Student: What chemical problem does this site on shikimate kinase pose?

Tutor: It mixes hydrophobic patches and glycine-rich loops with charges of both signs. A binder must cover greasy surface while leaving few buried polar groups without partners.

Student: The target sequence is: MKTSIALIGFMGTGKTAVGKVLARKLDKKFIELDAVIEKNAGRSIPEIFRQDGEIRFRELEIEAVRDIATKKDVVIACGGGSILNTINIERLKKESVIICLSASPSVILKRTSRDMDGRPLLNVADREQQIKKLLEFRRPFYNRAADITVNTSRLNIDSVADKILEKLKGHESYHR

The starting minibinder, with three helices, is: MKYKEALKQLEEFLAAKYGPNSEFGKELFERLRREAEKPYNSGEKTDEETEYQVWYWIEVLSR

In silico complex, binder last:
Amino acid sequence: MKTSIALIGFMGTGKTAVGKVLARKLDKKFIELDAVIEKNAGRSIPEIFRQDGEIRFRELEIEAVRDIATKKDVVIACGGGSILNTINIERLKKESVIICLSASPSVILKRTSRDMDGRPLLNVADREQQIKKLLEFRRPFYNRAADITVNTSRLNIDSVADKILEKLKGHESYHR
Amino acid sequence: MKYKEALKQLEEFLAAKYGPNSEFGKELFERLRREAEKPYNSGEKTDEETEYQVWYWIEVLSR
């Protein structure tokens, strides 16, 4: 029986915010994978990329997943690219039910296209098409990884968390 | 080429995030540009694979 939850999904689907609410509702610890990577490295993710590149970031990500995947009674928010390496998913599935948060391309665009002042970025139509293409590329990875998928397009954070709780009640490998 | 369009988007994203004159942002972009171009120029990756790699970086860095 699994007592942990791992949230995956594209940027703009609310993994961190939903994860925090879900952890509180379940009285479990919340872990953000990116924060673990940064703590282990002693550097921010952009600094890791600038100094050492993507291969080193991927190594650090694998190490961080290995460290947290065995934890019980946690809710883990996973970075959007963590699913691309199947070893990460295999490890997480040992103690976690994998929940994919999804949203429509237009909702993702809205949630991710604003600058610091809330103004829309240029090339909005091109950006939405690019999001569609990336989601199509990512779809088989999400489908392979996910035990449960929740569409967040029309739900606020609390409602997404409640929908997750509802689906977990019916999931045979999960134990609260 | 599709990967060059994606690199332009990455550059604009980093400029918005760190400021258009940020040395950190400029250095990060140059590192990632080289990492995208090297496998493309060698034939290891296609235009489409390179494009997807660049979009992956935008996603990771937007966290």

Tutor: All structures and binding outcomes here are predicted by a model, not measured.

Student: Binder Glu51, in helix 3, grazes target Lys133. Will Glu51 to Met let the binder engage more strongly?

Tutor: Yes, more strongly in the prediction, and it becomes the baseline. Met51 makes no steady contact here, so contacts leave the gain unexplained.

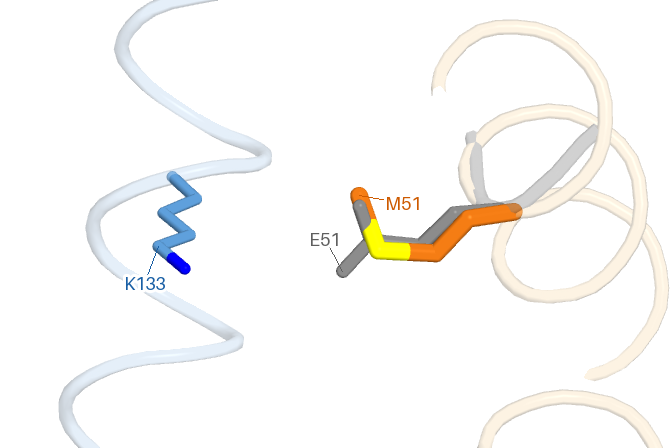
Glu51 to Met near target Lys133, with the old side chain gray, the new orange and target residues blue. The close-ups each come from a single predicted structure, whose polar contacts are dashed; the description keeps to bonds found in a majority of the models.

Student: In helix 3, Glu49 has no steady contact, while Tyr52 rests on target Lys133, Leu134 and Phe137. Glu49 to Gln with Tyr52 to Asp: tighter, looser or the same?

Tutor: Predicted tighter, and both are kept. The pose shifts, Gln49 brushes target Phe137, and binder Asp52 retains Leu134 and Phe137 while forming a salt bridge with target Arg138. That pairing plausibly helps, though neither mutation is isolated.

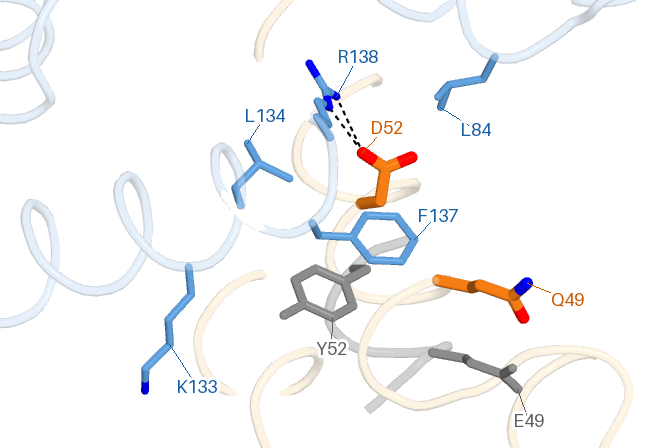
Tyr52 to Asp and Glu49 to Gln near target Leu134, Phe137 and Arg138.

Student: Glu35, in helix 2, touches target Gly53 and hydrogen-bonds to the Glu54 backbone. Would Glu35 to Asn, with the salt-bridging Asp52 to Trp, hold more firmly?

Tutor: No, far less firmly in the model, with no reliable pose. Trading a charge partner for a bulky ring may hurt, but Asn35 could contribute.

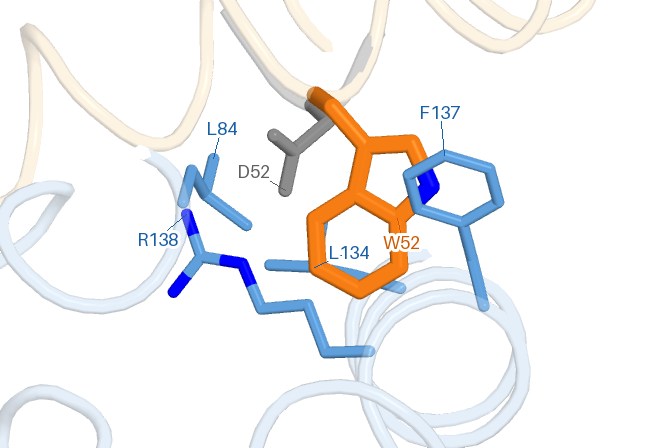
Asp52 to Trp, overlaid on the earlier pose near target Leu134, Phe137 and Arg138.

Student: Glu12, in helix 1, lacks steady contacts; Gln53, in helix 3, touches target Glu54 and hydrogen-bonds to Arg58. Will Glu12 to Ala with Gln53 to Met engage more strongly?

Tutor: Yes, predicted binding strengthens, and both join the baseline. Ala12 has no partner, Met53 lies against target Glu54, and binder Leu28 regains contact with target Pro46. Both new residues suit helices, which may help, but credit cannot be divided.

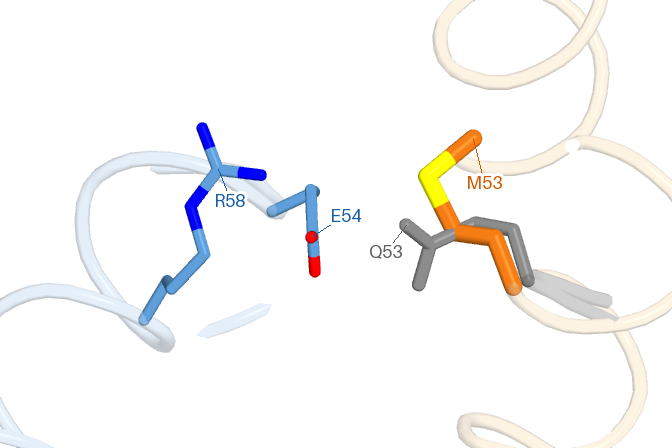
Gln53 to Met near target Glu54 and Arg58.

Student: Phe13, in helix 1, has no steady contact; Glu59, in helix 3, meets target Phe10, Met11 and Gly80 and pairs with Arg138. Your verdict on Phe13 to Ser with Glu59 to Pro?

Tutor: Predicted far looser, without a trustworthy pose. Proline removes the charge and probably disrupts the helix, while Ser13 may weaken the fold.

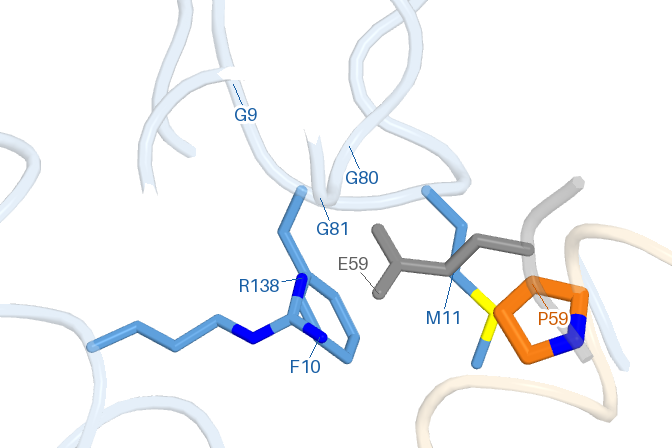
Glu59 to Pro near target Phe10, Met11 and Arg138.

Student: Gln9, in helix 1, hydrogen-bonds to target Arg127 and touches Gln130; Val60, in helix 3, nestles against target Ile45, Phe49 and Phe57. Would Gln9 to Glu with Val60 to Lys hold more firmly?

Tutor: No, the computed hold is far weaker. Glu9 only skims target Gln130, and Lys60 forms salt bridges with target Asp34 and Glu61 but leaves Ile45 and Phe49. The bridges apparently cannot repay the lost packing and hydrogen bond.

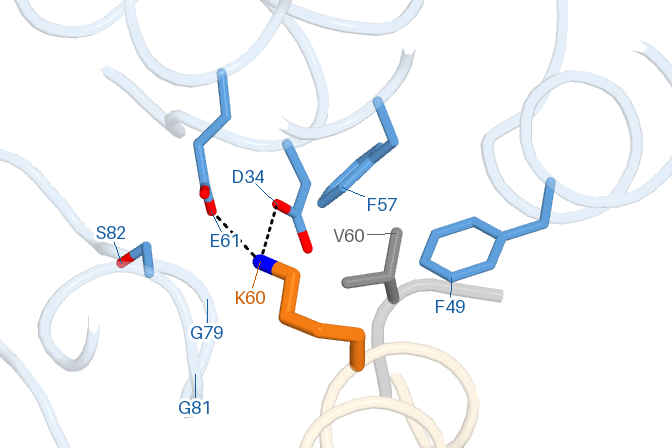
Val60 to Lys near target Asp34, Phe49, Phe57 and Glu61.

Student: In helix 1, Glu5 touches target Gln130 and Ala16 has no steady partner. Will Glu5 to Leu with Ala16 to Ser engage more strongly?

Tutor: No, less strongly, as modelled. Leu5 meets target Leu122, and Ser16 grazes target Met116 and Asp117. Serine's poorer helix preference might contribute.

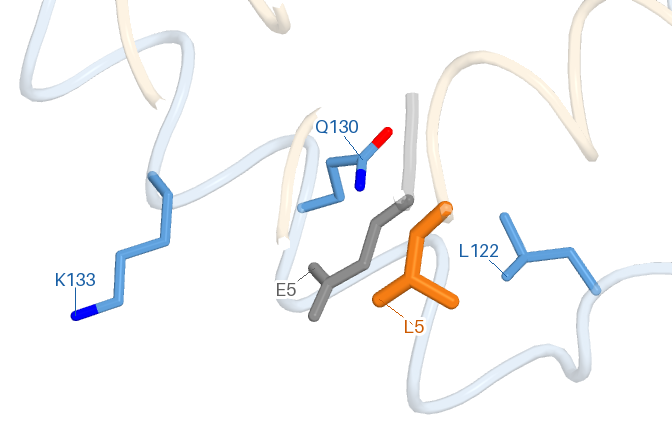
Glu5 to Leu near target Leu122, Gln130 and Lys133.

Student: Binder Phe13 has no steady target contact. Phe13 to Asp alone: tighter, looser or the same?

Tutor: Predicted far looser, with no dependable pose. Both replacements of this ring accompany large losses, suggesting that it supports the binder's own fold.

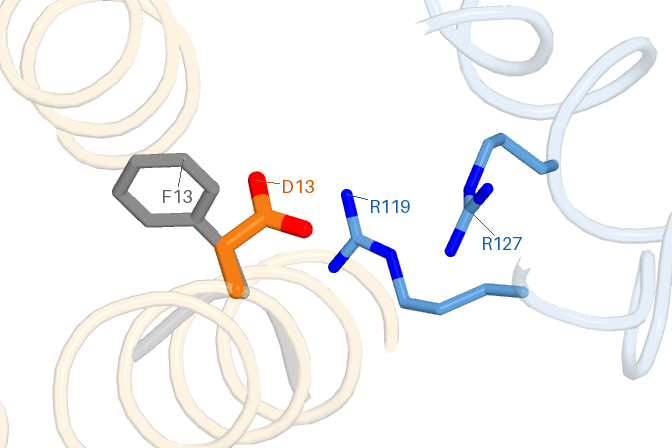
Phe13 to Asp, overlaid on the earlier pose near target Arg119 and Arg127.

Student: Lys45, in a binder loop, also lacks a steady partner. Would Lys45 to Glu hold more firmly?

Tutor: No, less firmly in the prediction. Glu45 finds no partner either, but binder Met53 loses its contact with target Glu54, and Trp57 its hydrogen bond there. The effect seems indirect.

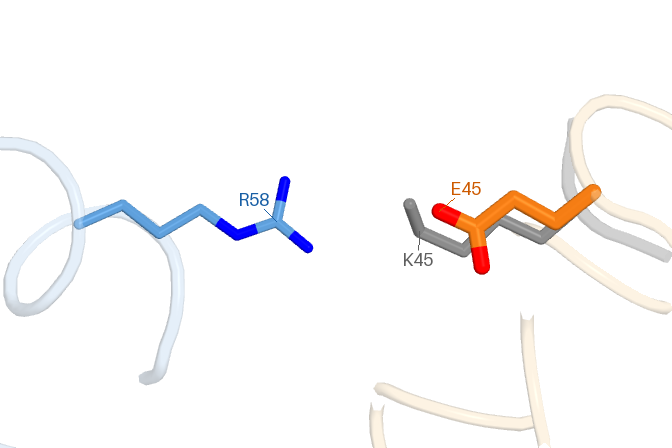
Lys45 to Glu with target Arg58.

Student: Glu5 touches target Gln130, and Trp55, in helix 3, covers target Phe10, Ile131 and Leu134. Will Glu5 to Gln with Trp55 to Gln engage more strongly?

Tutor: No, modelled binding is far weaker. The pose shifts, Gln5 meets target Leu122, and Gln55 has no steady contact. Uncovering the hydrophobic patch is a likely cause, though not isolated.

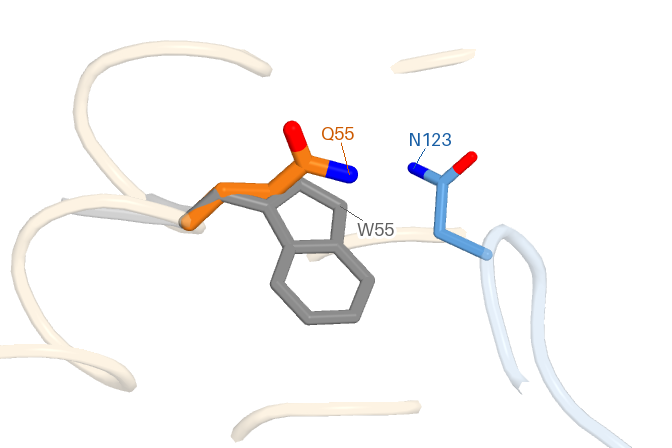
Trp55 to Gln near target Asn123, with the old binder overlaid on the new pose.

Student: Your verdict on Glu5 to Asp alone, shortening the side chain against target Gln130?

Tutor: Predicted about the same, so the baseline keeps Glu5. Asp5 still reaches Gln130, suggesting that either acid serves.

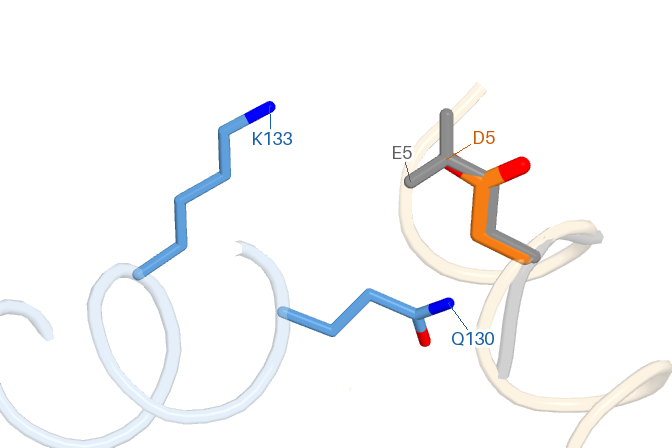
Glu5 to Asp near target Gln130 and Lys133.

Student: Ala16 has no steady partner, while Met51 now rests on target Leu134 and Phe137. Would Ala16 to Ser with Met51 to Glu hold more firmly?

Tutor: No, far less firmly in the model. Ser16 skims target Asp115 and Arg119, and Glu51 makes no steady contact. A carboxylate probably suits that greasy patch poorly, consistent with methionine's earlier gain, though Ser16 may share the blame.

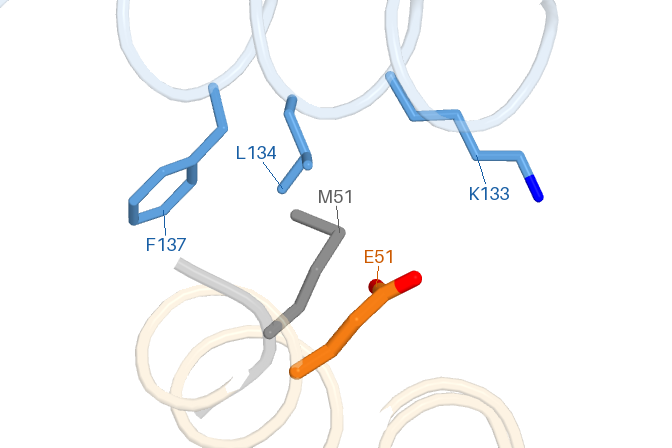
Met51 to Glu near target Lys133, Leu134 and Phe137.

Student: Arg31, in helix 2, hydrogen-bonds to the backbone of target Arg50, Gln51 and Asp52. The binder's own Asp52 pairs with target Arg138. Will Arg31 to Trp with Asp52 to Glu engage more strongly?

Tutor: No, far less strongly by prediction, and no reliable pose emerges. Tryptophan cannot reproduce arginine's several hydrogen bonds, and the longer acid may fit poorly.

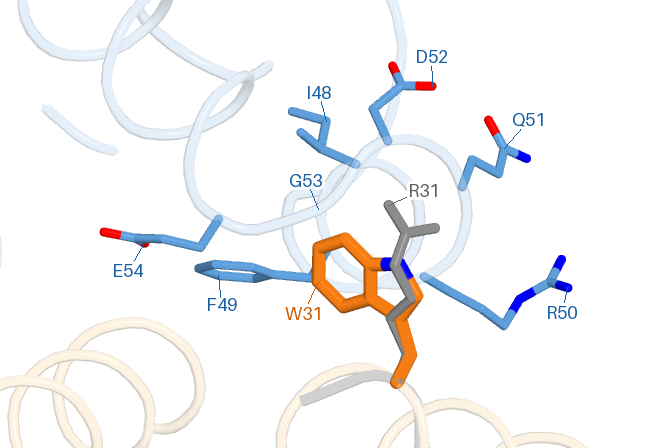
Arg31 to Trp, overlaid on the earlier pose near target Arg50, Gln51 and Asp52.

Student: Take the partnerless Ala16 to Tyr and the backbone-binding Arg31 to Leu. Tighter, looser or the same?

Tutor: Predicted far looser, with the pose uncertain. Leucine's side chain donates no hydrogen bonds, which may explain it, but Tyr16 could also interfere.

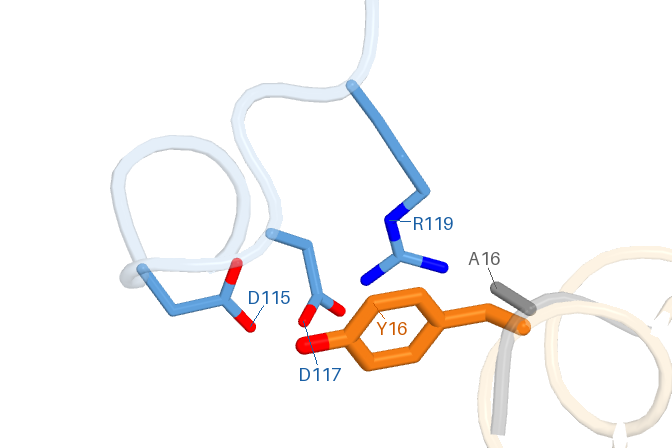
Ala16 to Tyr, overlaid on the earlier pose near target Asp115, Asp117 and Arg119.

Student: Glu35 touches target Gly53, and Val60 sits against target Ile45, Phe49 and Phe57. Would Glu35 to Gln with Val60 to Glu hold more firmly?

Tutor: No, less firmly, as computed. Gln35 hydrogen-bonds to the target backbone at Glu54, and Glu60 at Gly80 and Gly81. However, Glu60 lies near target Asp34 and Glu61, where repulsion probably outweighs those gains.

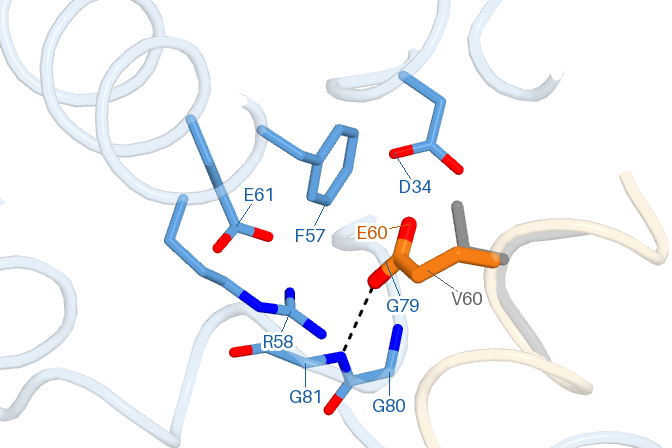
Val60 to Glu near target Asp34, Glu61, Gly80 and Gly81.

Student: Ile58, in helix 3, touches target Met11. Will Ile58 to Phe engage more strongly?

Tutor: No, predicted binding weakens. Phe58 additionally reaches target Met116 and Arg127, but hydrogen bonds to target Glu54 and Arg138 disappear elsewhere. The larger ring may unseat the helix.

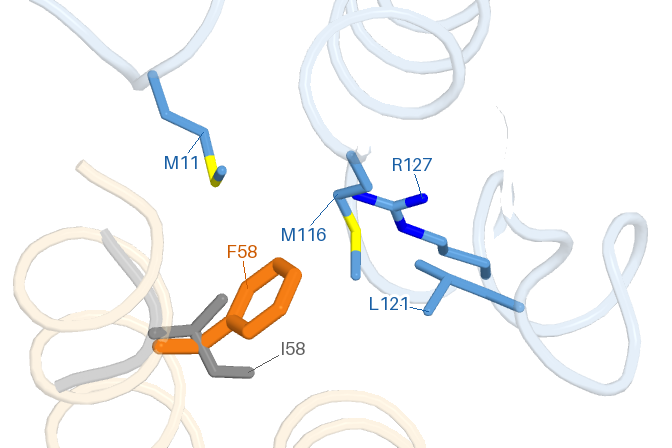
Ile58 to Phe near target Met11, Met116 and Arg127.

Student: Arg31 grips the target backbone; Trp57, in helix 3, rests on target Phe49 and hydrogen-bonds to Glu54. Your verdict on Arg31 to Tyr with Trp57 to Tyr?

Tutor: Far looser in the model. The pose shifts, putting Tyr31 on target Phe137 and Tyr57 on target Gln130 and Leu134. Either original residue, or both, may hold the binder in register.

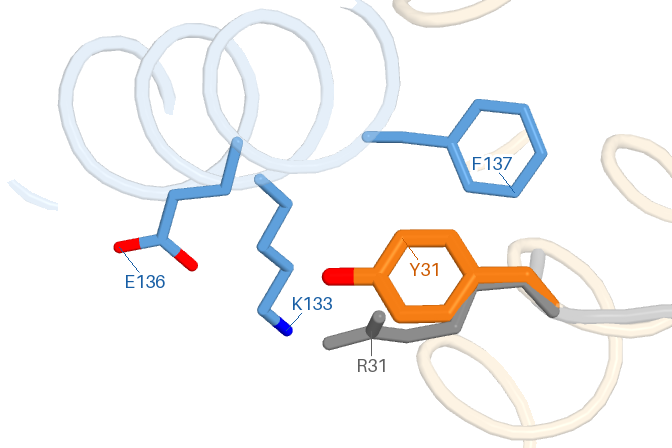
Arg31 to Tyr near target Phe137, with the old binder overlaid on the new pose.

Student: Which design is best overall?

Tutor: The one carrying Glu12 to Ala, Glu49 to Gln, Glu51 to Met, Tyr52 to Asp and Gln53 to Met. It is predicted to bind far better than the start, with a confidently modelled interface.

Its sequence is: MKYKEALKQLEAFLAAKYGPNSEFGKELFERLRREAEKPYNSGEKTDEQTMDMVWYWIEVLSR

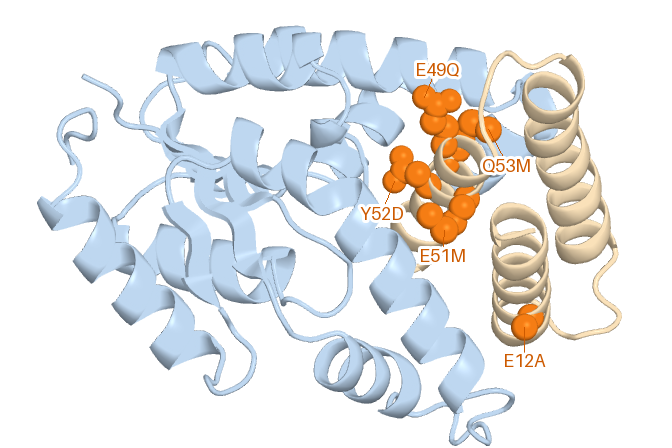
The final complex, with the target pale blue, the binder pale orange and changed side chains as orange spheres.

Student: What does this target want from a binder?

Tutor: The predictions favor hydrophobic side chains on two patches: binder Met51 and Trp55 around target Leu134, and binder Leu28, Trp57, Val60 and Leu61 around target Phe49. Beside these they favor matched polar groups, with binder Asp52 and Glu59 pairing with target Arg138, and binder Arg31 donating hydrogen bonds to the target backbone. Much of this is inferred from contacts and paired mutations.

They disfavor either charge at binder position 60, an acid at 45 or 51, phenylalanine at 58, proline within helix 3, and losing Phe13, which seems to matter even without a steady target contact.